The target is the polymerase beta nucleotidyltransferase domain-containing protein from Candidatus Liptonbacteria.

Target sequence: MKLENYQADKLKKEVLRIISKHLDLRDCKVFFFGSRINGKAEEGSDIDIGLEGDKSVSLATLAKINEEFEELPIFYKIQAVDFFGADDRFKIVAKEKVEFLN

Starting minibinder sequence: SSELEELLEAAKEMFPKFKRELKDIEKRIEEVKAGGGDEDGEEEYKELRREKKSLQRSIRSMRRFIRFLQAEIKEENQ

The predicted pose of the binder on its target:
Amino acid sequence: MKLENYQADKLKKEVLRIISKHLDLRDCKVFFFGSRINGKAEEGSDIDIGLEGDKSVSLATLAKINEEFEELPIFYKIQAVDFFGADDRFKIVAKEKVEFLN
Amino acid sequence: SSELEELLEAAKEMFPKFKRELKDIEKRIEEVKAGGGDEDGEEEYKELRREKKSLQRSIRSMRRFIRFLQAEIKEENQ
Repeated sequence: MKLENYQADKLKKEVLRIISKHLDLRDCKVFFFGSRINGKAEEGSDIDIGLEGDKSVSLATLAKINEEFEELPIFYKIQAVDFFGADDRFKIVAKEKVEFLN
Repeated sequence: SSELEELLEAAKEMFPKFKRELKDIEKRIEEVKAGGGDEDGEEEYKELRREKKSLQRSIRSMRRFIRFLQAEIKEENQ
């Protein structure tokens, strides 16, 4: 119980720490999406991180972020997805269906 | 709900962008391979492979999200 919440909080901090090396978090929203939204995750399942800022994230930057995620000593495979250019409908409804880290 | 359906449509609309990026990077990889095996080509190839890997992960993540949203909408309709 507390260990699960502690591990989730630690994961959020590590994700934000890694992303902040490459992106300005003042200009970029970071969120969980997909199966992690319900808080139910099977062992070995992916953790999908969305990035939405005021400009696109280059593929080179995304690759660096993903490589650093691979270095984390955790059970899950974490990857980031750039949502730049997503439709305005996403911006309106996403806050109810995703979990923001920042 | 209309919120889930709007999110599903927005997620689907991300695929044309990802597909264009994938096509461009695969074309660039083939160009680098055709240019031989010098050291500059080898370094560029490795960078392009890492970028392609990340883009493929984005595509898989978005497909998982779409499947998740479709399942949620189906459950709401029951």

All structures and binding effects described here are computed predictions, not measurements.

The first candidate carries F18H and F68S, and with them the binder is predicted to hold the target less firmly than the starting design does. Binder Phe18 rests against target Val81, whereas histidine only grazes target Asp82. Binder Phe68 lies against target Gly34 and Asn38, while serine offers just a hydrogen bond to Asn38. Lost nonpolar contact is a plausible cost, but either replacement could be responsible. The starting design remains the current lead.

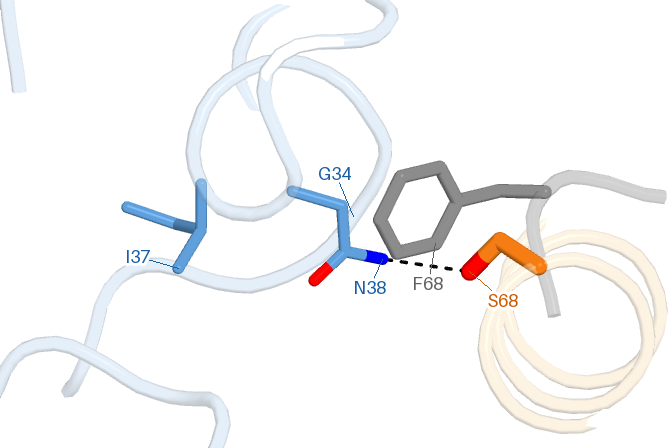
F68S near target Gly34, Ile37 and Asn38, with the old side chain gray, the new one orange and target residues blue. Dashes in these pictures mark polar contacts in a single prediction; a bond that most other predictions lack is treated as absent in the text.

The next replacement modeled is F65W, and it appears to leave binding about the same. Tryptophan covers target Phe33 and Gly34, as phenylalanine does. The larger ring finds no additional partner, and it is not kept.

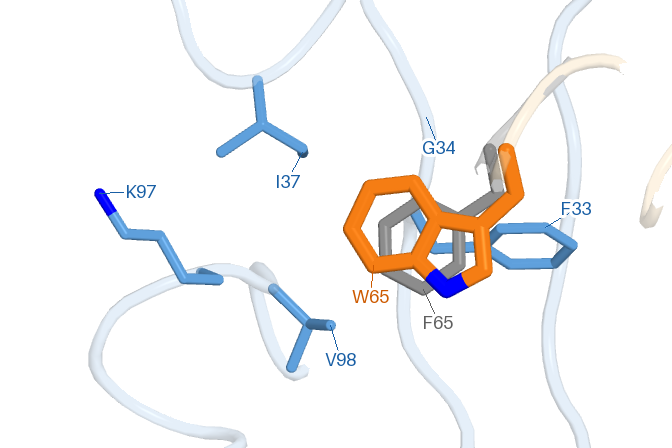
F65W beside target Phe33, Gly34 and Ile37.

Relative to the current lead, R64L greatly weakens the predicted association. Binder Arg64 forms salt bridges with target Asp46 and Asp48, its long, positive side chain suiting the paired carboxylates. Leucine is shorter and uncharged and makes no lasting contact, so losing those bridges probably explains the drop. Arginine stays.

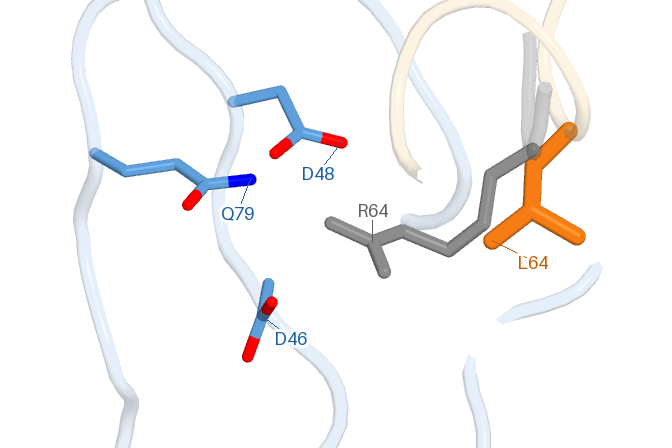
R64L with target Asp46, Asp48 and Gln79.

According to the model, M14L likely enhances binding. Both side chains sit against target Phe83 and Ala86, but leucine is less flexible and may fit this nonpolar patch more snugly. Elsewhere, binder Phe65 now reaches target Phe83 and binder Glu72 pairs with target Lys97, although binder Ser61 and Arg64 lose some packing. This candidate becomes the current lead.

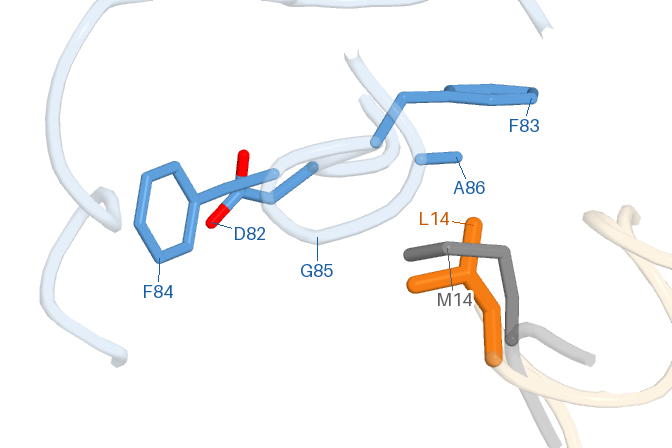
M14L along target residues Asp82 to Ala86.

Given E47Q and F65L, the binder is expected to bind much as before. Binder position 47 only brushes target Ala60 in either form. Leucine at 65 keeps contact with target Phe33 but gives up Gly34 and Phe83, which suggests that a smaller hydrophobic group can serve here. Neither replacement is carried forward.

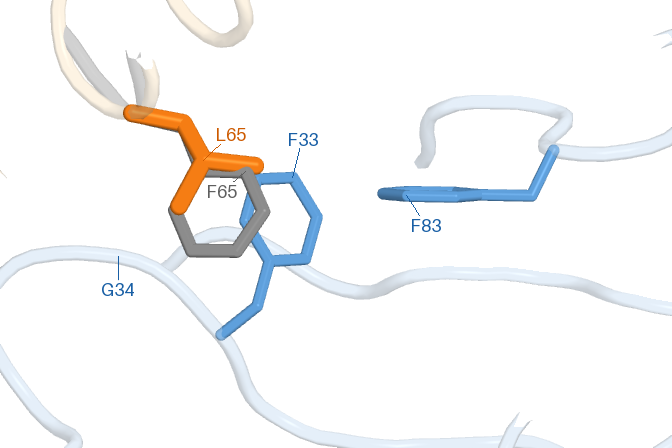
F65L with target Phe33, Gly34 and Phe83.

With S61E, the modeled binder holds the target less firmly. Binder Ser61 hydrogen-bonds to target Asp48 and Gln79. Glutamate instead presses a negative charge against target Asp46 and Asp48, and binder Arg64 loses its bridge to the latter. Charge repulsion, perhaps with crowding, is the likely cause, and serine is retained.

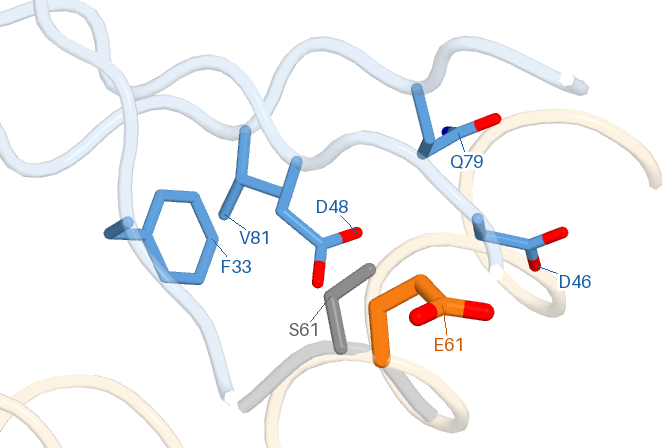
S61E among target Phe33, Asp46, Asp48 and Gln79.

Modeled next is E75M, which appears to leave binding unaffected. Binder Glu75 forms a salt bridge with target Lys40, while methionine finds no stable partner. This bridge near the end of the helix seems to contribute little, as is common for ion pairs exposed to water. The current lead is unchanged.

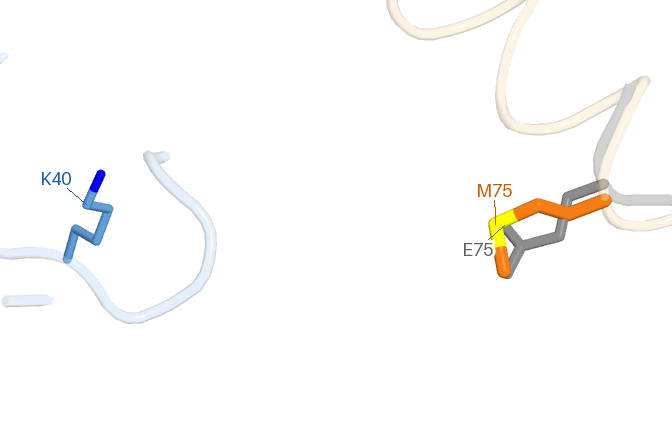
E75M and target Lys40.

Compared with the current lead, L14I together with E21H weakens the computed association. Binder Ile14 still touches target Phe83 and Ala86 and adds Gly85, and binder His21 settles against target Leu59, which glutamate hardly reaches. Binder Leu4 and Glu72 lose contact with target Lys97, while binder Glu3 gains it. These contacts neither clearly explain the result nor single out one replacement, and both are dropped.

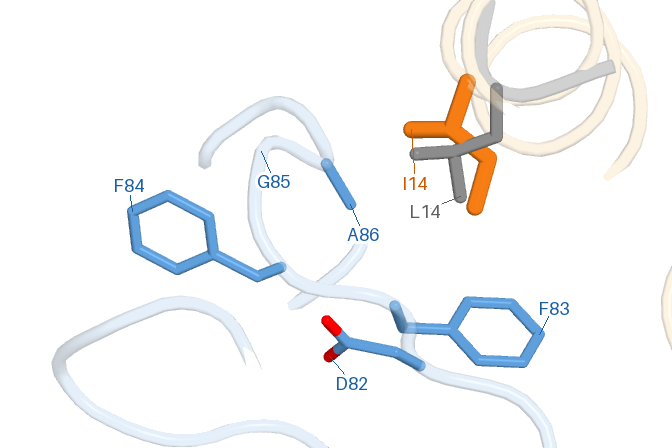
L14I near target Phe83, Gly85 and Ala86.

The prediction for E3D is that it likely has no effect on binding. Binder Glu3 leans on target Val93, whereas aspartate forms a salt bridge with target Lys95. Both remain near the like charge of target Glu96. Trading packing for an ion pair seems to come out even, and Glu3 stays in the binder.

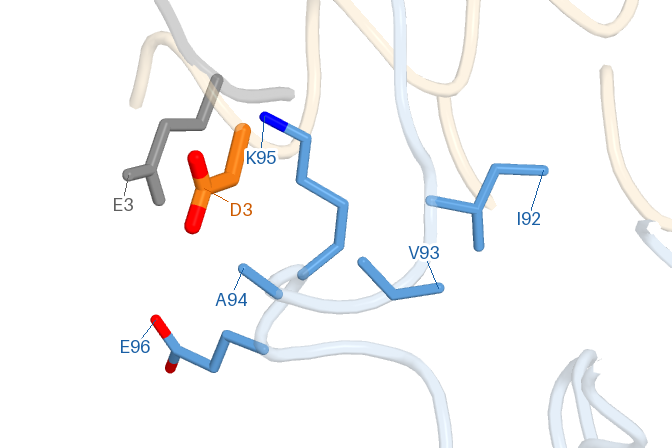
E3D with target Val93, Lys95 and Glu96.

Carrying E6L and R64Y, the binder is predicted to bind far less readily. In the current lead, binder Glu6 lies against target Arg89, and binder Arg64 bridges target Asp46 and Asp48. The candidate cannot be placed reliably on the target, so its new contacts are unknown. Tyrosine's lack of positive charge is a reasonable suspect given R64L, though E6L may contribute. Both are discarded.

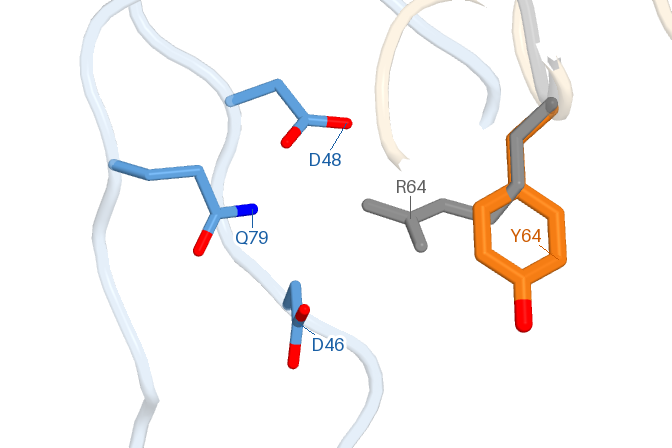
R64Y laid onto the earlier design's pose, with target Asp46, Asp48 and Gln79.

With L7M and E43A, the binder is computed to hold the target about as firmly. Binder Leu7 touches target Phe90, Val93 and Lys97, while methionine lies along Lys95 and Lys97, whose hydrocarbon stems may offer substitute packing. Binder position 43 has no persistent contact before or after. The current lead stands.

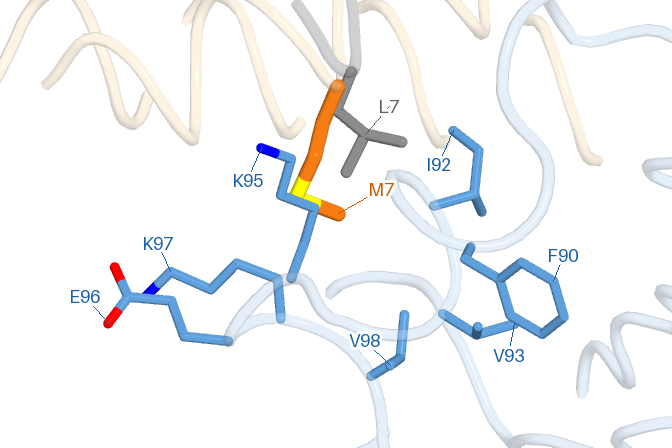
L7M among target Phe90, Val93, Lys95 and Lys97.

The model next considers L14E, which appears to impair binding severely. Binder Leu14 contacts target Phe83 and Ala86, but glutamate keeps only Ala86, and binder Phe65 also loses its contact with target Phe83. A carboxylate is costly to strip of water and probably suits this nonpolar patch poorly. Leucine is retained.

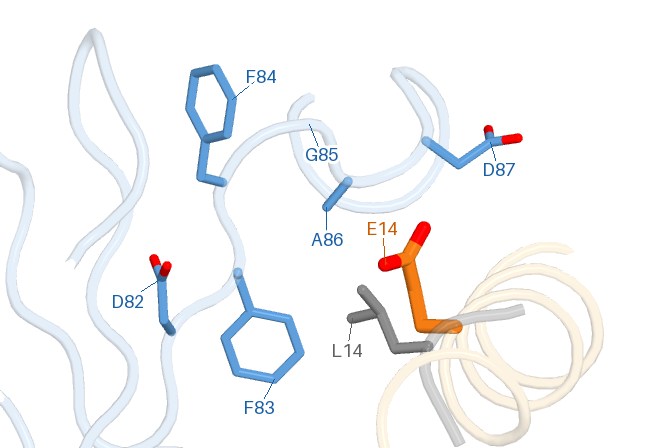
L14E beside target Phe83, Ala86 and Asp87.

Relative to the current lead, E6I with S54V strengthens the predicted association. Binder Ile6 keeps the contact with target Arg89 and adds Val93. Binder Ser54 touches target Ala63 and hydrogen-bonds to Asn66; valine gives up that bond and nestles among target Leu59, Leu62 and Ala63. Both replacements extend hydrophobic contact, which may explain the gain, but neither can be credited alone. This candidate, which also retains M14L, becomes the current lead.

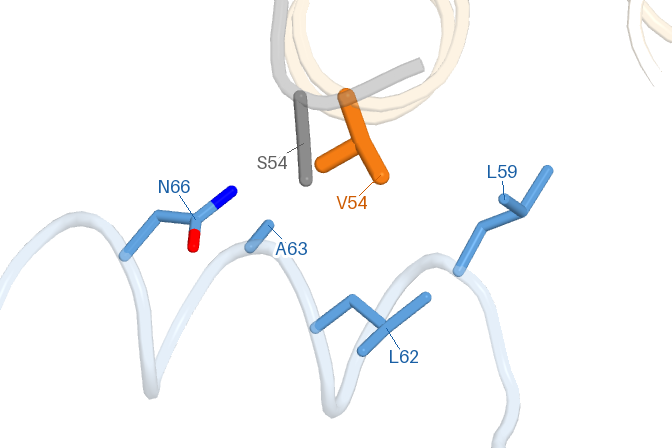
S54V with target Leu59, Leu62, Ala63 and Asn66.

From what the model says, E47Y with R64Y likely diminishes binding by a large margin. Binder Glu47 only skims target Ala60, whereas binder Arg64 engages target Asp46 and Asp48. No trustworthy bound arrangement emerges for the candidate. Its replacements cannot be separated, but the result agrees with the earlier losses of this arginine. Neither is kept.

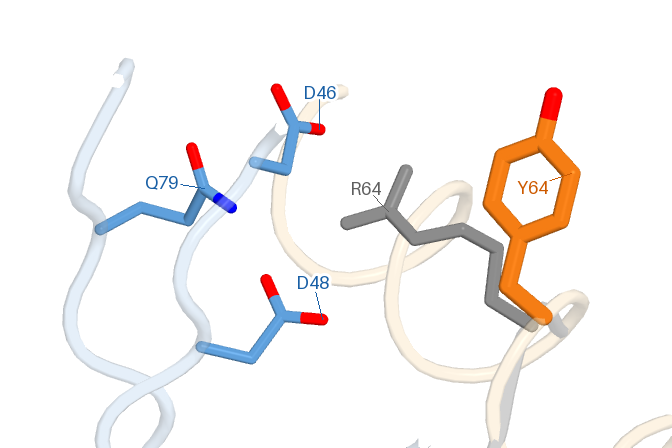
R64Y superimposed on the earlier design's pose, near target Asp46, Asp48 and Gln79.

Bearing S1Q and S61A, the binder is expected to bind as before. Binder position 1 loses only a faint contact with target Lys97. Alanine at 61 still fits against target Phe33 and Asp48 but cannot make serine's hydrogen bonds to Asp48 and Gln79. Taken with S61E, this suggests that being small and uncharged matters more here than hydrogen bonding. The current lead is unchanged.

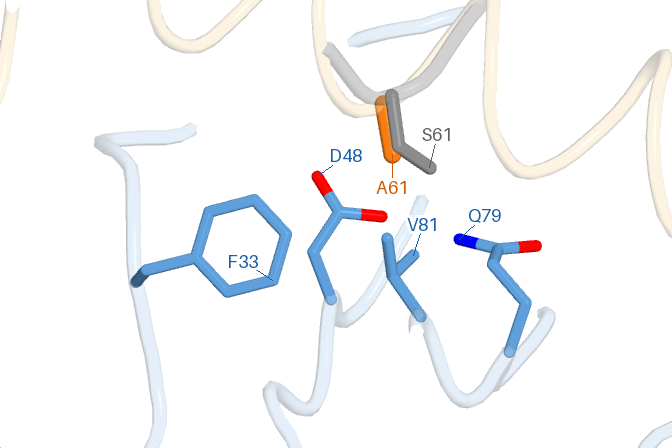
S61A with target Phe33, Asp48, Gln79 and Val81.

With E3K, the predicted hold on the target is about as firm. Binder Glu3 touches target Val93 and Lys97; lysine keeps Val93 and forms a salt bridge with target Glu96. Meanwhile, binder Phe68 loses contact with target Gly34 and Ser35. Position 3 apparently accepts either charge, and the replacement is not adopted.

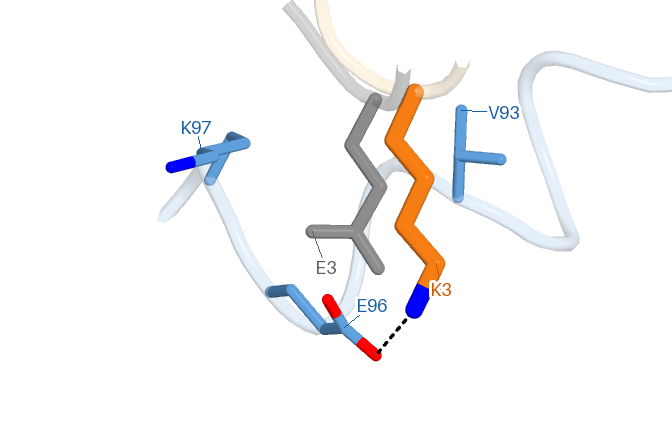
E3K beside target Val93, Glu96 and Lys97.

E13V and F68M are modeled together and appear to leave binding unaffected. Binder Glu13 hydrogen-bonds to the backbone of target Asp87 but also sits near its negative charge. Valine removes both features, scarcely reaching target Gly85 and Ala86. Methionine at 68 covers target Gly34 and Ser35 as phenylalanine does, so it may be an adequate stand-in. Neither is carried forward.

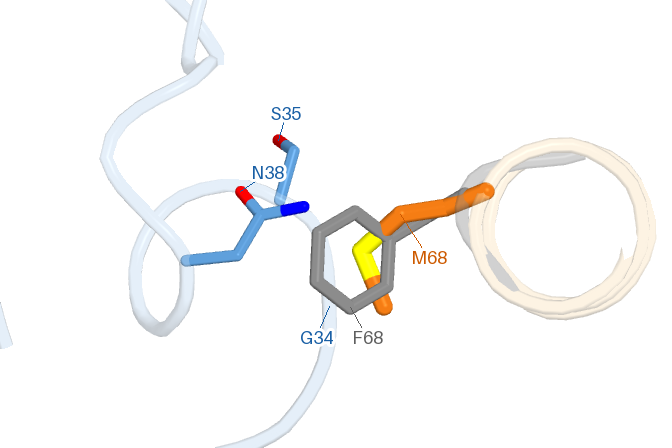
F68M with target Gly34, Ser35 and Asn38.

Against the current lead, E13T does not appreciably alter the computed association. Threonine loses the backbone hydrogen bond to target Asp87 and makes only glancing contact with target Gly85. The lost bond and the relieved repulsion may cancel, or both may be minor. The binder keeps Glu13.

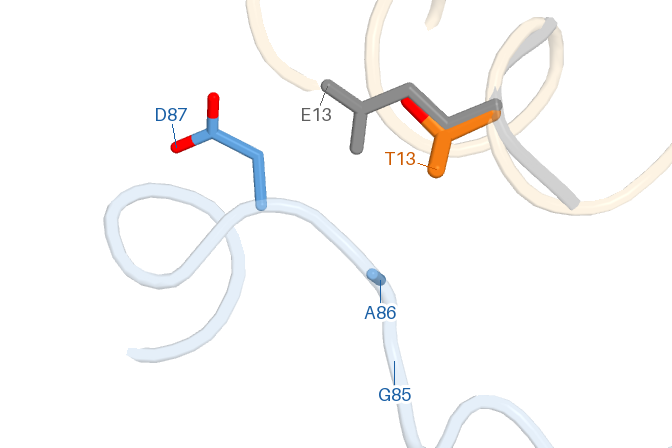
E13T near target Gly85, Ala86 and Asp87.

By the model's account, F68E likely has no effect on binding. Phenylalanine lies over target Gly34 and Ser35, while glutamate hydrogen-bonds to both the backbone and side chain of Ser35. Polar bonding seems able to replace the ring's contact. This hints that F18H was the costly replacement in the first candidate, although that had serine at 68 and a different background. F68E is not kept.

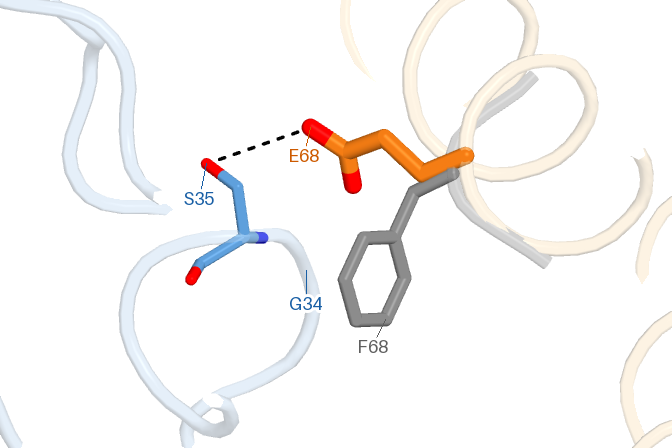
F68E with target Gly34 and Ser35.

The best design overall combines E6I, M14L and S54V. It is predicted to bind better than the starting design, and its interface is modeled with confidence.

Final sequence: SSELEILLEAAKELFPKFKRELKDIEKRIEEVKAGGGDEDGEEEYKELRREKKVLQRSIRSMRRFIRFLQAEIKEENQ

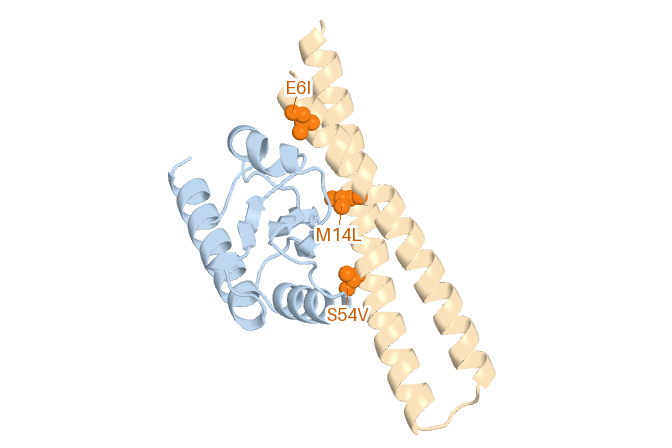
The whole final complex, with the target pale blue, the binder pale orange and side chains that differ from the start as orange spheres.

The predictions favor a binder that meets this target's acidic pair with positive charge and its nonpolar patches with hydrophobic side chains. Binder Arg64, facing target Asp46 and Asp48, is the clearest requirement, since every candidate without it fares far worse. Nearby binder position 61 is best small and neutral, as serine or alanine. At binder position 14, facing target Phe83 and Ala86, leucine is the most favored residue tried.

Binder Ile6 and Val54 are favored as a pair, reaching target Val93 and the patch of Leu59, Leu62 and Ala63, respectively. Binder position 65 accepts phenylalanine, tryptophan or leucine against target Phe33, and keeping binder Phe18 against target Val81 looks prudent. Binder Arg50, Lys53 and Arg57 also form modeled salt bridges with target Glu67 or Glu70, though their importance is untested. Binder positions 3, 13, 68 and 75 tolerate some quite different side chains, with no predicted gain. What the predictions argue against is removing the charge at binder position 64, or placing an acidic side chain at 61 or 14.